# Side-chain chemistry at a nanobody interface with a helix-turn-helix protein

The target was a helix-turn-helix domain-containing protein from Blautia, possibly represented here by just one domain. Its site was mostly helical, spanning a stretch with two acidic side chains and a second stretch of aromatic, polar and charged residues.

Target sequence: VYKRQTFHRNFNQYLNDARLNYACHRLENTSDSITNICLDSGFESQRTFNRVFKERYKISPSDYRSTCLKDMLS

Starting nanobody (VHH): QVQLQESGGGLVQAGGSLRLSCAASGSISSIKSFGWYRQAPGKEREFVAGIRRRRIIVYADSVKGRFTISRDNDTVYLQMNSLKPEDTAVYYCAATRLYLLTRPGAYDYWGQGTQVTVSS

Folding the sequences together gives this model.
Amino acid sequence: VYKRQTFHRNFNQYLNDARLNYACHRLENTSDSITNICLDSGFESQRTFNRVFKERYKISPSDYRSTCLKDMLS
Amino acid sequence: QVQLQESGGGLVQAGGSLRLSCAASGSISSIKSFGWYRQAPGKEREFVAGIRRRRIIVYADSVKGRFTISRDNDTVYLQMNSLKPEDTAVYYCAATRLYLLTRPGAYDYWGQGTQVTVSS
Repeated sequence: VYKRQTFHRNFNQYLNDARLNYACHRLENTSDSITNICLDSGFESQRTFNRVFKERYKISPSDYRSTCLKDMLS
Repeated sequence: QVQLQESGGGLVQAGGSLRLSCAASGSISSIKSFGWYRQAPGKEREFVAGIRRRRIIVYADSVKGRFTISRDNDTVYLQMNSLKPEDTAVYYCAATRLYLLTRPGAYDYWGQGTQVTVSS
């Protein structure tokens, strides 16, 4: 069953996947501010970025970064 | 080319435990994340758990508190405790060059799967 709602949902999911993948790359490989990473990733607000990120990874962007630093230093 | 080989599946009674292993080999330097997925007959393949590095871990709600994903070098494990008949499925190891953990479309490489059967 093909519906316009299904197409828009899949496209939005794809966009957020790309945004989050880019954000995680920046969080792991730079010291750039969370604010700049949010904007450069294509999110319109930090509130939306933090919510979408936490839904996917169950931790905040800053906790993601600090956890990755612990892994690298171990 | 990346090869993934699962092992550790089998038949177990409800309440029991199993430990699945996934050995990764080949061109694994580009792999960012690993995951476990499962597929029961007549159902879509569903996310179980994912791991980035050693400590960034996500679980499906249905297994949280019962299953533990871990990684030692190029081997990924899934410790499954308090197994229920609803956990019966073929379990697949997967690997991706992306940081994403939960979406099957993000995974580039898949194992052949190992059967887990939980009897009541």

Residues are numbered sequentially along each chain, without an antibody numbering scheme. The nanobody's CDR2 faced target E28 and the region from Y57 to S74, while its CDR3 lay mainly along D17 to N29 and beside R56 and Y57.

All structures and outcomes here are model predictions, untested by experiment. Each trial made one swap in the best nanobody so far, called the parent, and was compared with it.

## 1. R52→G

R52→G, in CDR2, was predicted to be strongly deleterious. The arginine had formed a salt bridge with target E28, which glycine, lacking a side chain, cannot do. No reliable pose emerged, so the loss of that charge pair was only a likely cause.

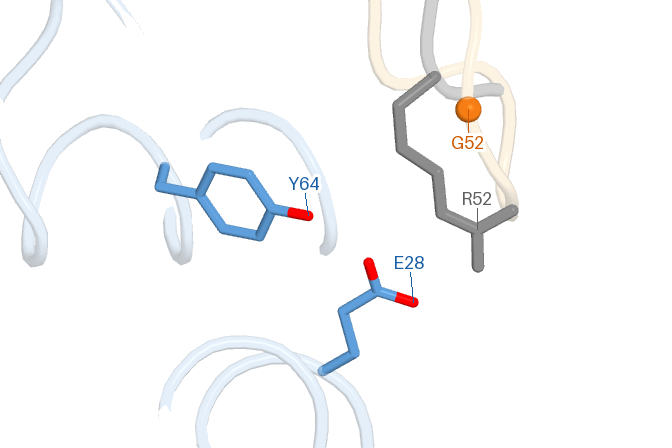
R52→G beside target E28 and Y64, with the old side chain in gray, the new one in orange and target residues in blue. Dashes in these pictures mark polar contacts in a single prediction; the text counts only contacts that most of the models share.

## 2. R52→Y

With R52→Y, the design ranked far lower. Tyrosine retained bulk and could donate a hydrogen bond, but offered no positive charge to target E28. The model could not place this variant with confidence, though the result suggested that size alone did not replace arginine.

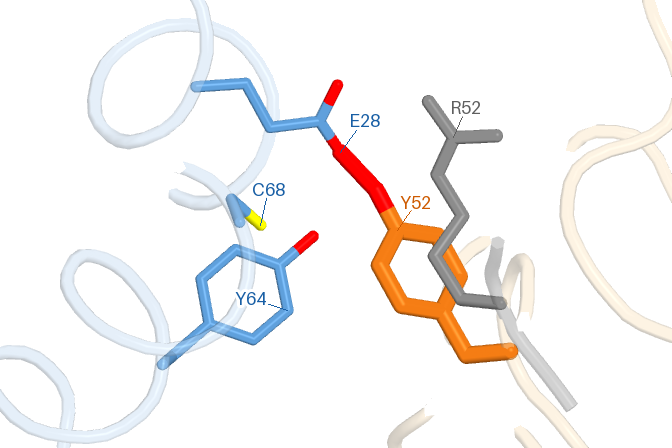
R52→Y with target E28, Y64 and C68.

## 3. I56→W

The CDR2 swap I56→W gave a much poorer predicted binder. Isoleucine had rested against target Y64, T67 and C68. Tryptophan's rigid double ring may have been too large for that space, but there was no dependable pose in which to check.

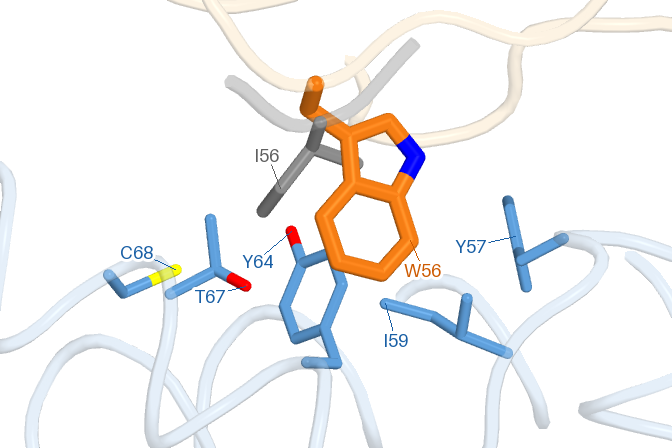
I56→W among target Y57, I59, Y64, T67 and C68.

## 4. Y99→H

Y99→H, in CDR3, came out far behind in the prediction. The tyrosine had lain against target C24, H25 and E28 and hydrogen-bonded to H25 and N29, with further backbone hydrogen bonds to N21 and Y57. Histidine's shorter ring probably could not span these partners, although its placement remained uncertain.

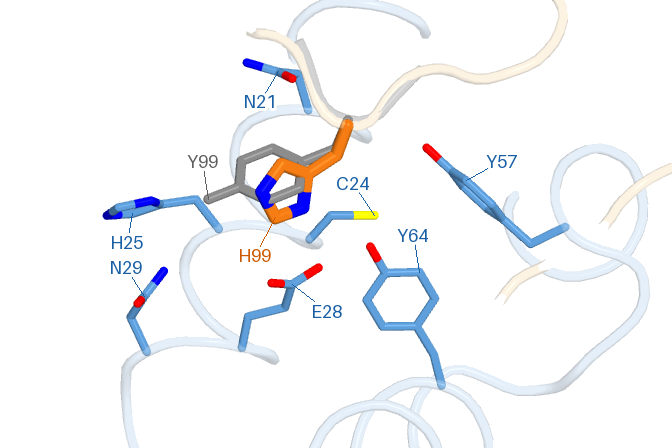
Y99→H laid onto the parent's pose, near target N21, C24, H25, E28 and N29.

## 5. R55→S

R55→S, in CDR2, strengthened the modelled interaction. Arginine had packed against target D71, formed a salt bridge with it and hydrogen-bonded to S74. Serine gave these up, but kept the backbone hydrogen bond to D71 and added another hydrogen bond to that residue. Elsewhere, binder L101 gained packing against target D17, while binder V58 lost K58 and binder L100 lost D17 and N21.

These contacts did not clearly explain the gain. Possibly a fourth consecutive arginine was surplus, since binder R54 also paired with D71. The S55 design became the parent.

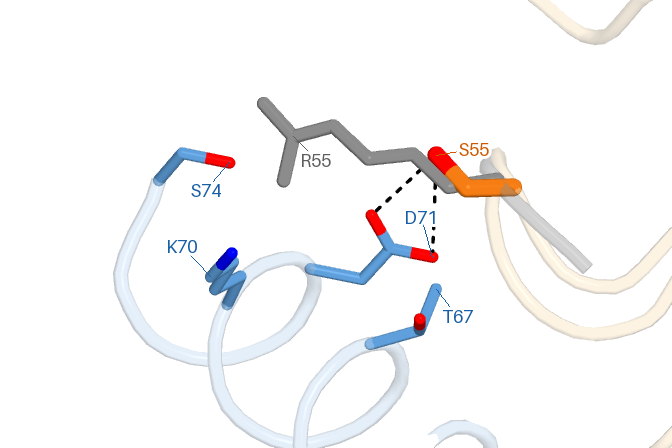
R55→S with target T67, K70, D71 and S74.

## 6. Y99→N

The modelled interaction became much weaker with Y99→N, and no trustworthy pose was found. Asparagine can form hydrogen bonds, but it lacked the reach that tyrosine used for target H25 and N29 and the ring that covered C24, H25 and E28. Polarity alone appeared insufficient.

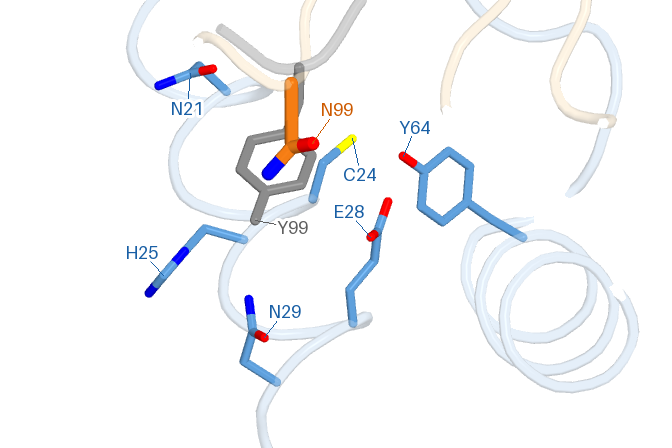
Y99→N superimposed on the parent's pose, near target C24, H25, E28 and N29.

## 7. G105→D

G105→D, in CDR3, ranked higher and was carried forward. Neither residue touched the target consistently. Elsewhere, binder R54 gained packing and a hydrogen bond to the backbone of target D71, and binder V58 regained target K58. Binder L100 lost contact with Y57, and L101 with D17. Replacing a flexible glycine may have adjusted the loop, but no direct contact accounted for the benefit.

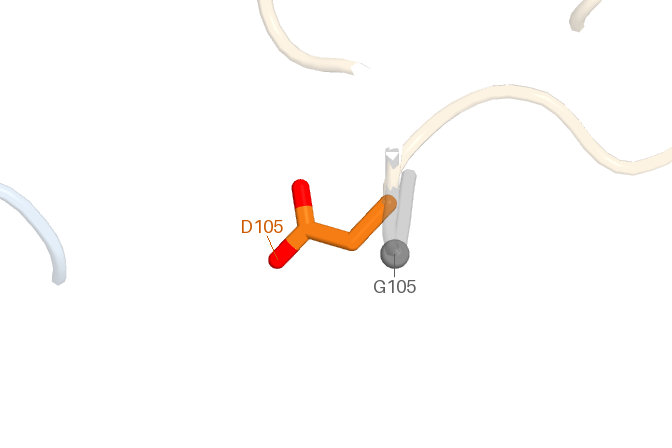
G105→D, with no target residue close enough to be drawn.

## 8. P104→A

The neighbouring swap P104→A was predicted to be neutral, and the parent kept its proline. Neither side chain made a lasting contact with the target, and the loop apparently tolerated losing proline's backbone constraint.

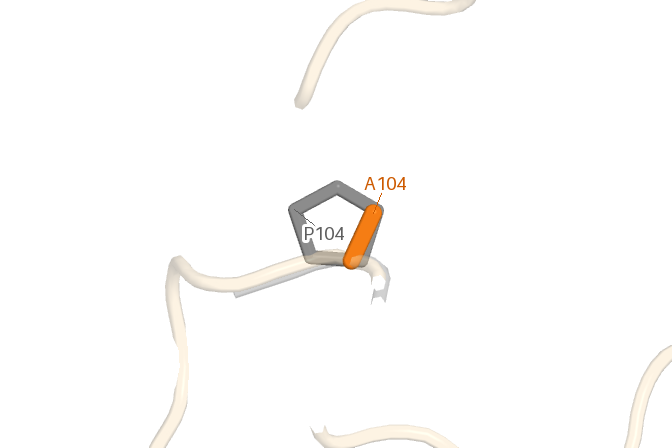
P104→A, with no target residue within drawing distance.

## 9. R52→L

R52→L fell far behind the parent in the prediction. Leucine packed against target Y57 and Y64 instead of forming a salt bridge with E28. Binder I56 gained contact with target I59 and binder Y99 a hydrogen bond to E28, but binder R53 lost its packing against C68, D71 and M72. The new hydrophobic contacts seemed poor compensation for the lost charge pair and the disturbed neighbour.

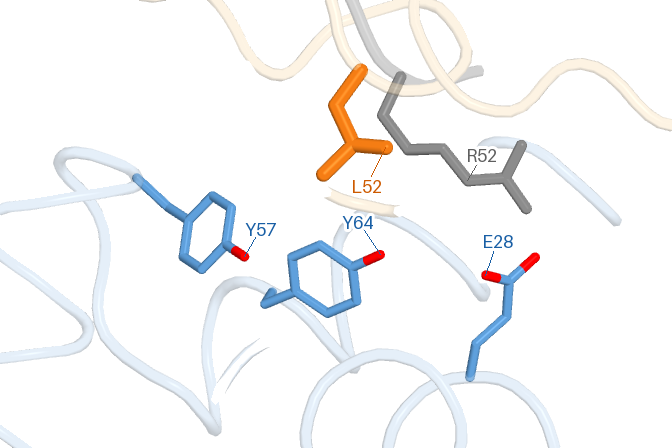
R52→L beside target E28, Y57 and Y64.

## 10. R103→T

The CDR3 swap R103→T produced a better predicted binder, which became the parent. Arginine had packed against target D17 and formed a salt bridge with it. Threonine kept the packing and made a hydrogen bond instead. A short hydroxyl-bearing side chain may have satisfied D17 with less loss of flexibility, and without putting positive charge near target R56.

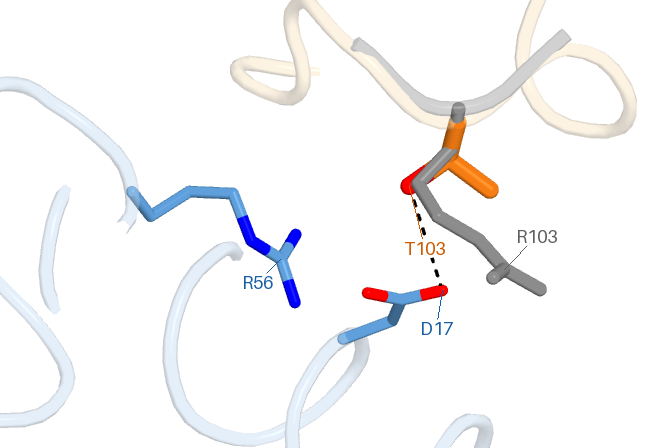
R103→T with target D17 and R56.

## 11. T103→I

T103→I weakened the modelled interaction. Isoleucine, branched like threonine but lacking its hydroxyl, packed against target D17 and R56 and lost the hydrogen bond to D17. Between these charged residues, a polar partner appeared to matter more than extra nonpolar surface.

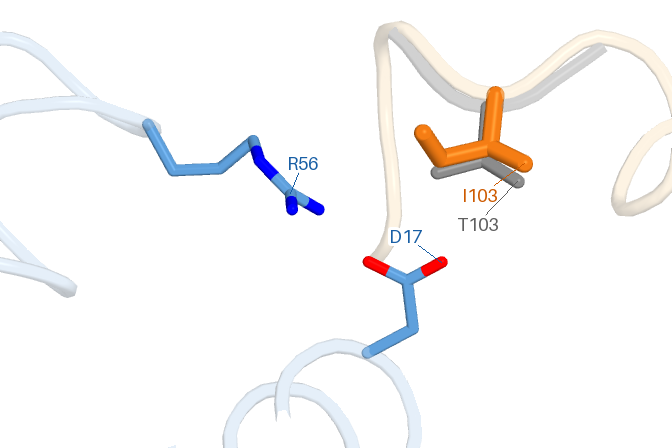
T103→I next to target D17 and R56.

## 12. L98→R

The design carrying L98→R, in CDR3, ranked lower. Both side chains packed against target N21, so the contacts did not explain the drop. Arginine may have paid a cost for bringing a charge to the interface without gaining a salt bridge.

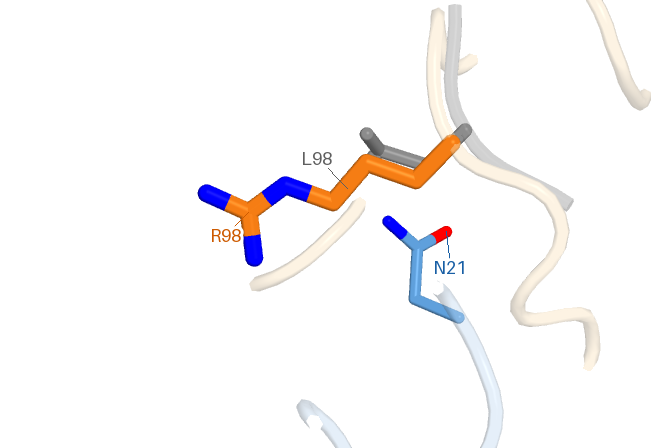
L98→R beside target N21.

## 13. L100→R

For L100→R, also in CDR3, the prediction was strongly deleterious. Leucine had packed against target D17 and N21. Arginine retained only the D17 packing and came close to the positive charge of target R9, while binder T103 lost its hydrogen bond to D17. Repulsion and that lost bond plausibly both contributed.

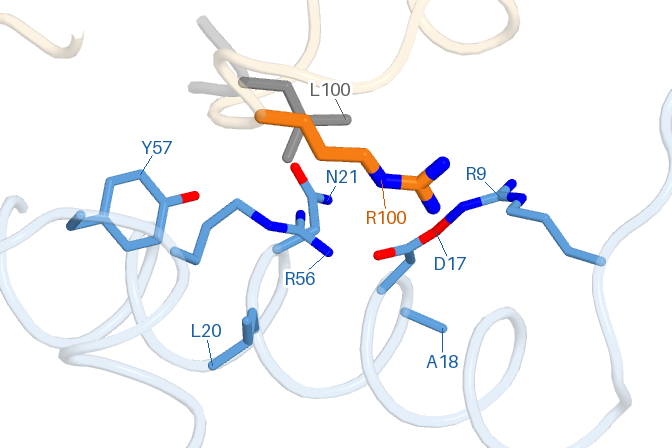
L100→R among target R9, D17, L20, N21, R56 and Y57.

## 14. R52→Y

R52→Y, now made in a parent carrying S55, T103 and D105, came out behind in the prediction. This time tyrosine had a defined position, hydrogen-bonding to target E28 and packing against E28, Y64 and C68. Binder R53 lost its packing against C68, and binder Y99 its packing against E28. Even a neutral side chain that reached E28 seemed unable to match arginine's salt bridge.

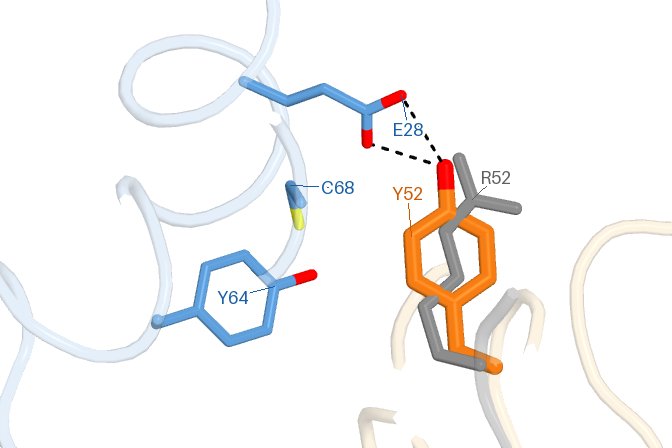
R52→Y in the updated parent, with target E28, Y64 and C68.

## 15. Y99→E

Y99→E yielded a far poorer predicted binder, with no convincing placement on the target. Like histidine and asparagine, glutamate lacked tyrosine's long aromatic side chain, which had packed against target C24, H25 and E28 and reached N29. Its negative charge might also have repelled E28.

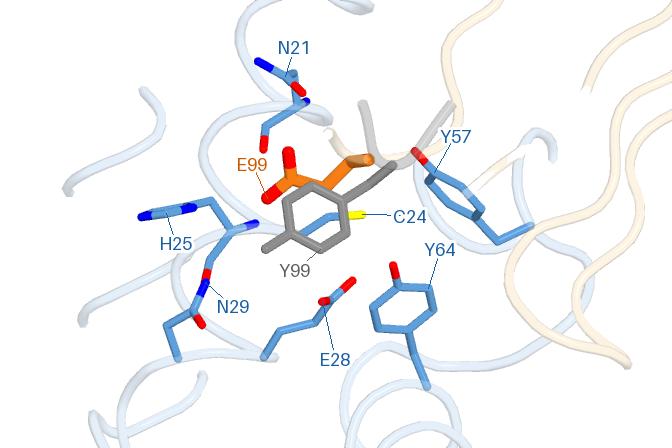
Y99→E overlaid on the parent's pose, near target C24, H25, E28 and N29.

## 16. V58→F

After V58→F, in CDR2, the modelled interaction was much weaker. Valine had packed against target Y57 and K58, whereas phenylalanine touched R56 and K58. The larger ring perhaps could not fit where valine met Y57.

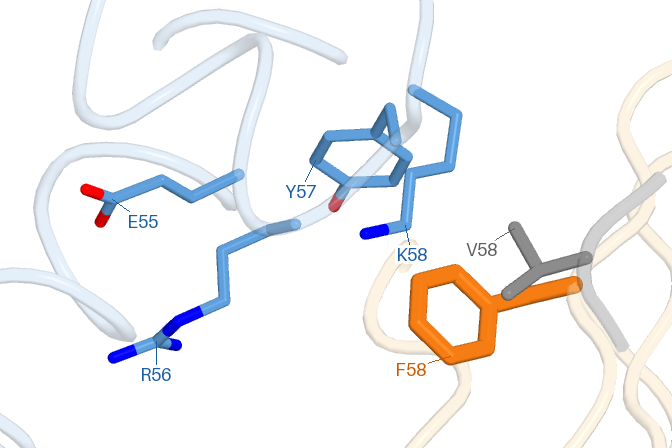
V58→F beside target E55, R56, Y57 and K58.

## What the predictions favored at this site

The best design combined R55→S, G105→D and R103→T. It ranked far higher than the starting nanobody and had a confidently predicted interface.

Final sequence: QVQLQESGGGLVQAGGSLRLSCAASGSISSIKSFGWYRQAPGKEREFVAGIRRRSIIVYADSVKGRFTISRDNDTVYLQMNSLKPEDTAVYYCAATRLYLLTTPDAYDYWGQGTQVTVSS

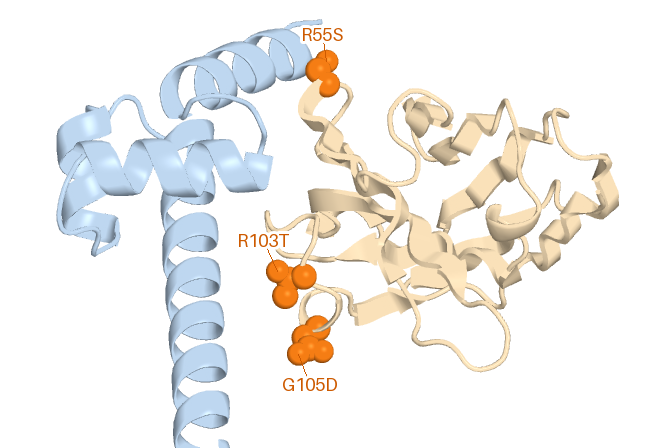
The final complex, with the target in pale blue, the binder in pale orange and side chains differing from the start as orange spheres.

In CDR2, the predictions favored arginine at binder position 52, paired with target E28. Binder R53 and R54 also formed salt bridges, with E28 and D71 respectively, although neither was varied. Moderately sized aliphatic side chains suited position 56, against target Y64, T67 and C68, and position 58, against Y57 and K58.

In CDR3, they favored tyrosine at 99, packing and hydrogen-bonding along target C24 to N29, and leucines at 98 and 100, near N21. Small hydroxyl-bearing residues did better than arginine at binder 55 and 103, facing target D71 and D17, so not every acidic residue called for another salt bridge. Aspartate at 105 helped without a steady contact.

The changes to avoid, by these predictions, were removing the charge at 52, shortening the side chain at 99, placing large aromatics at 56 or 58, adding arginine at 98 or 100, and making 103 nonpolar.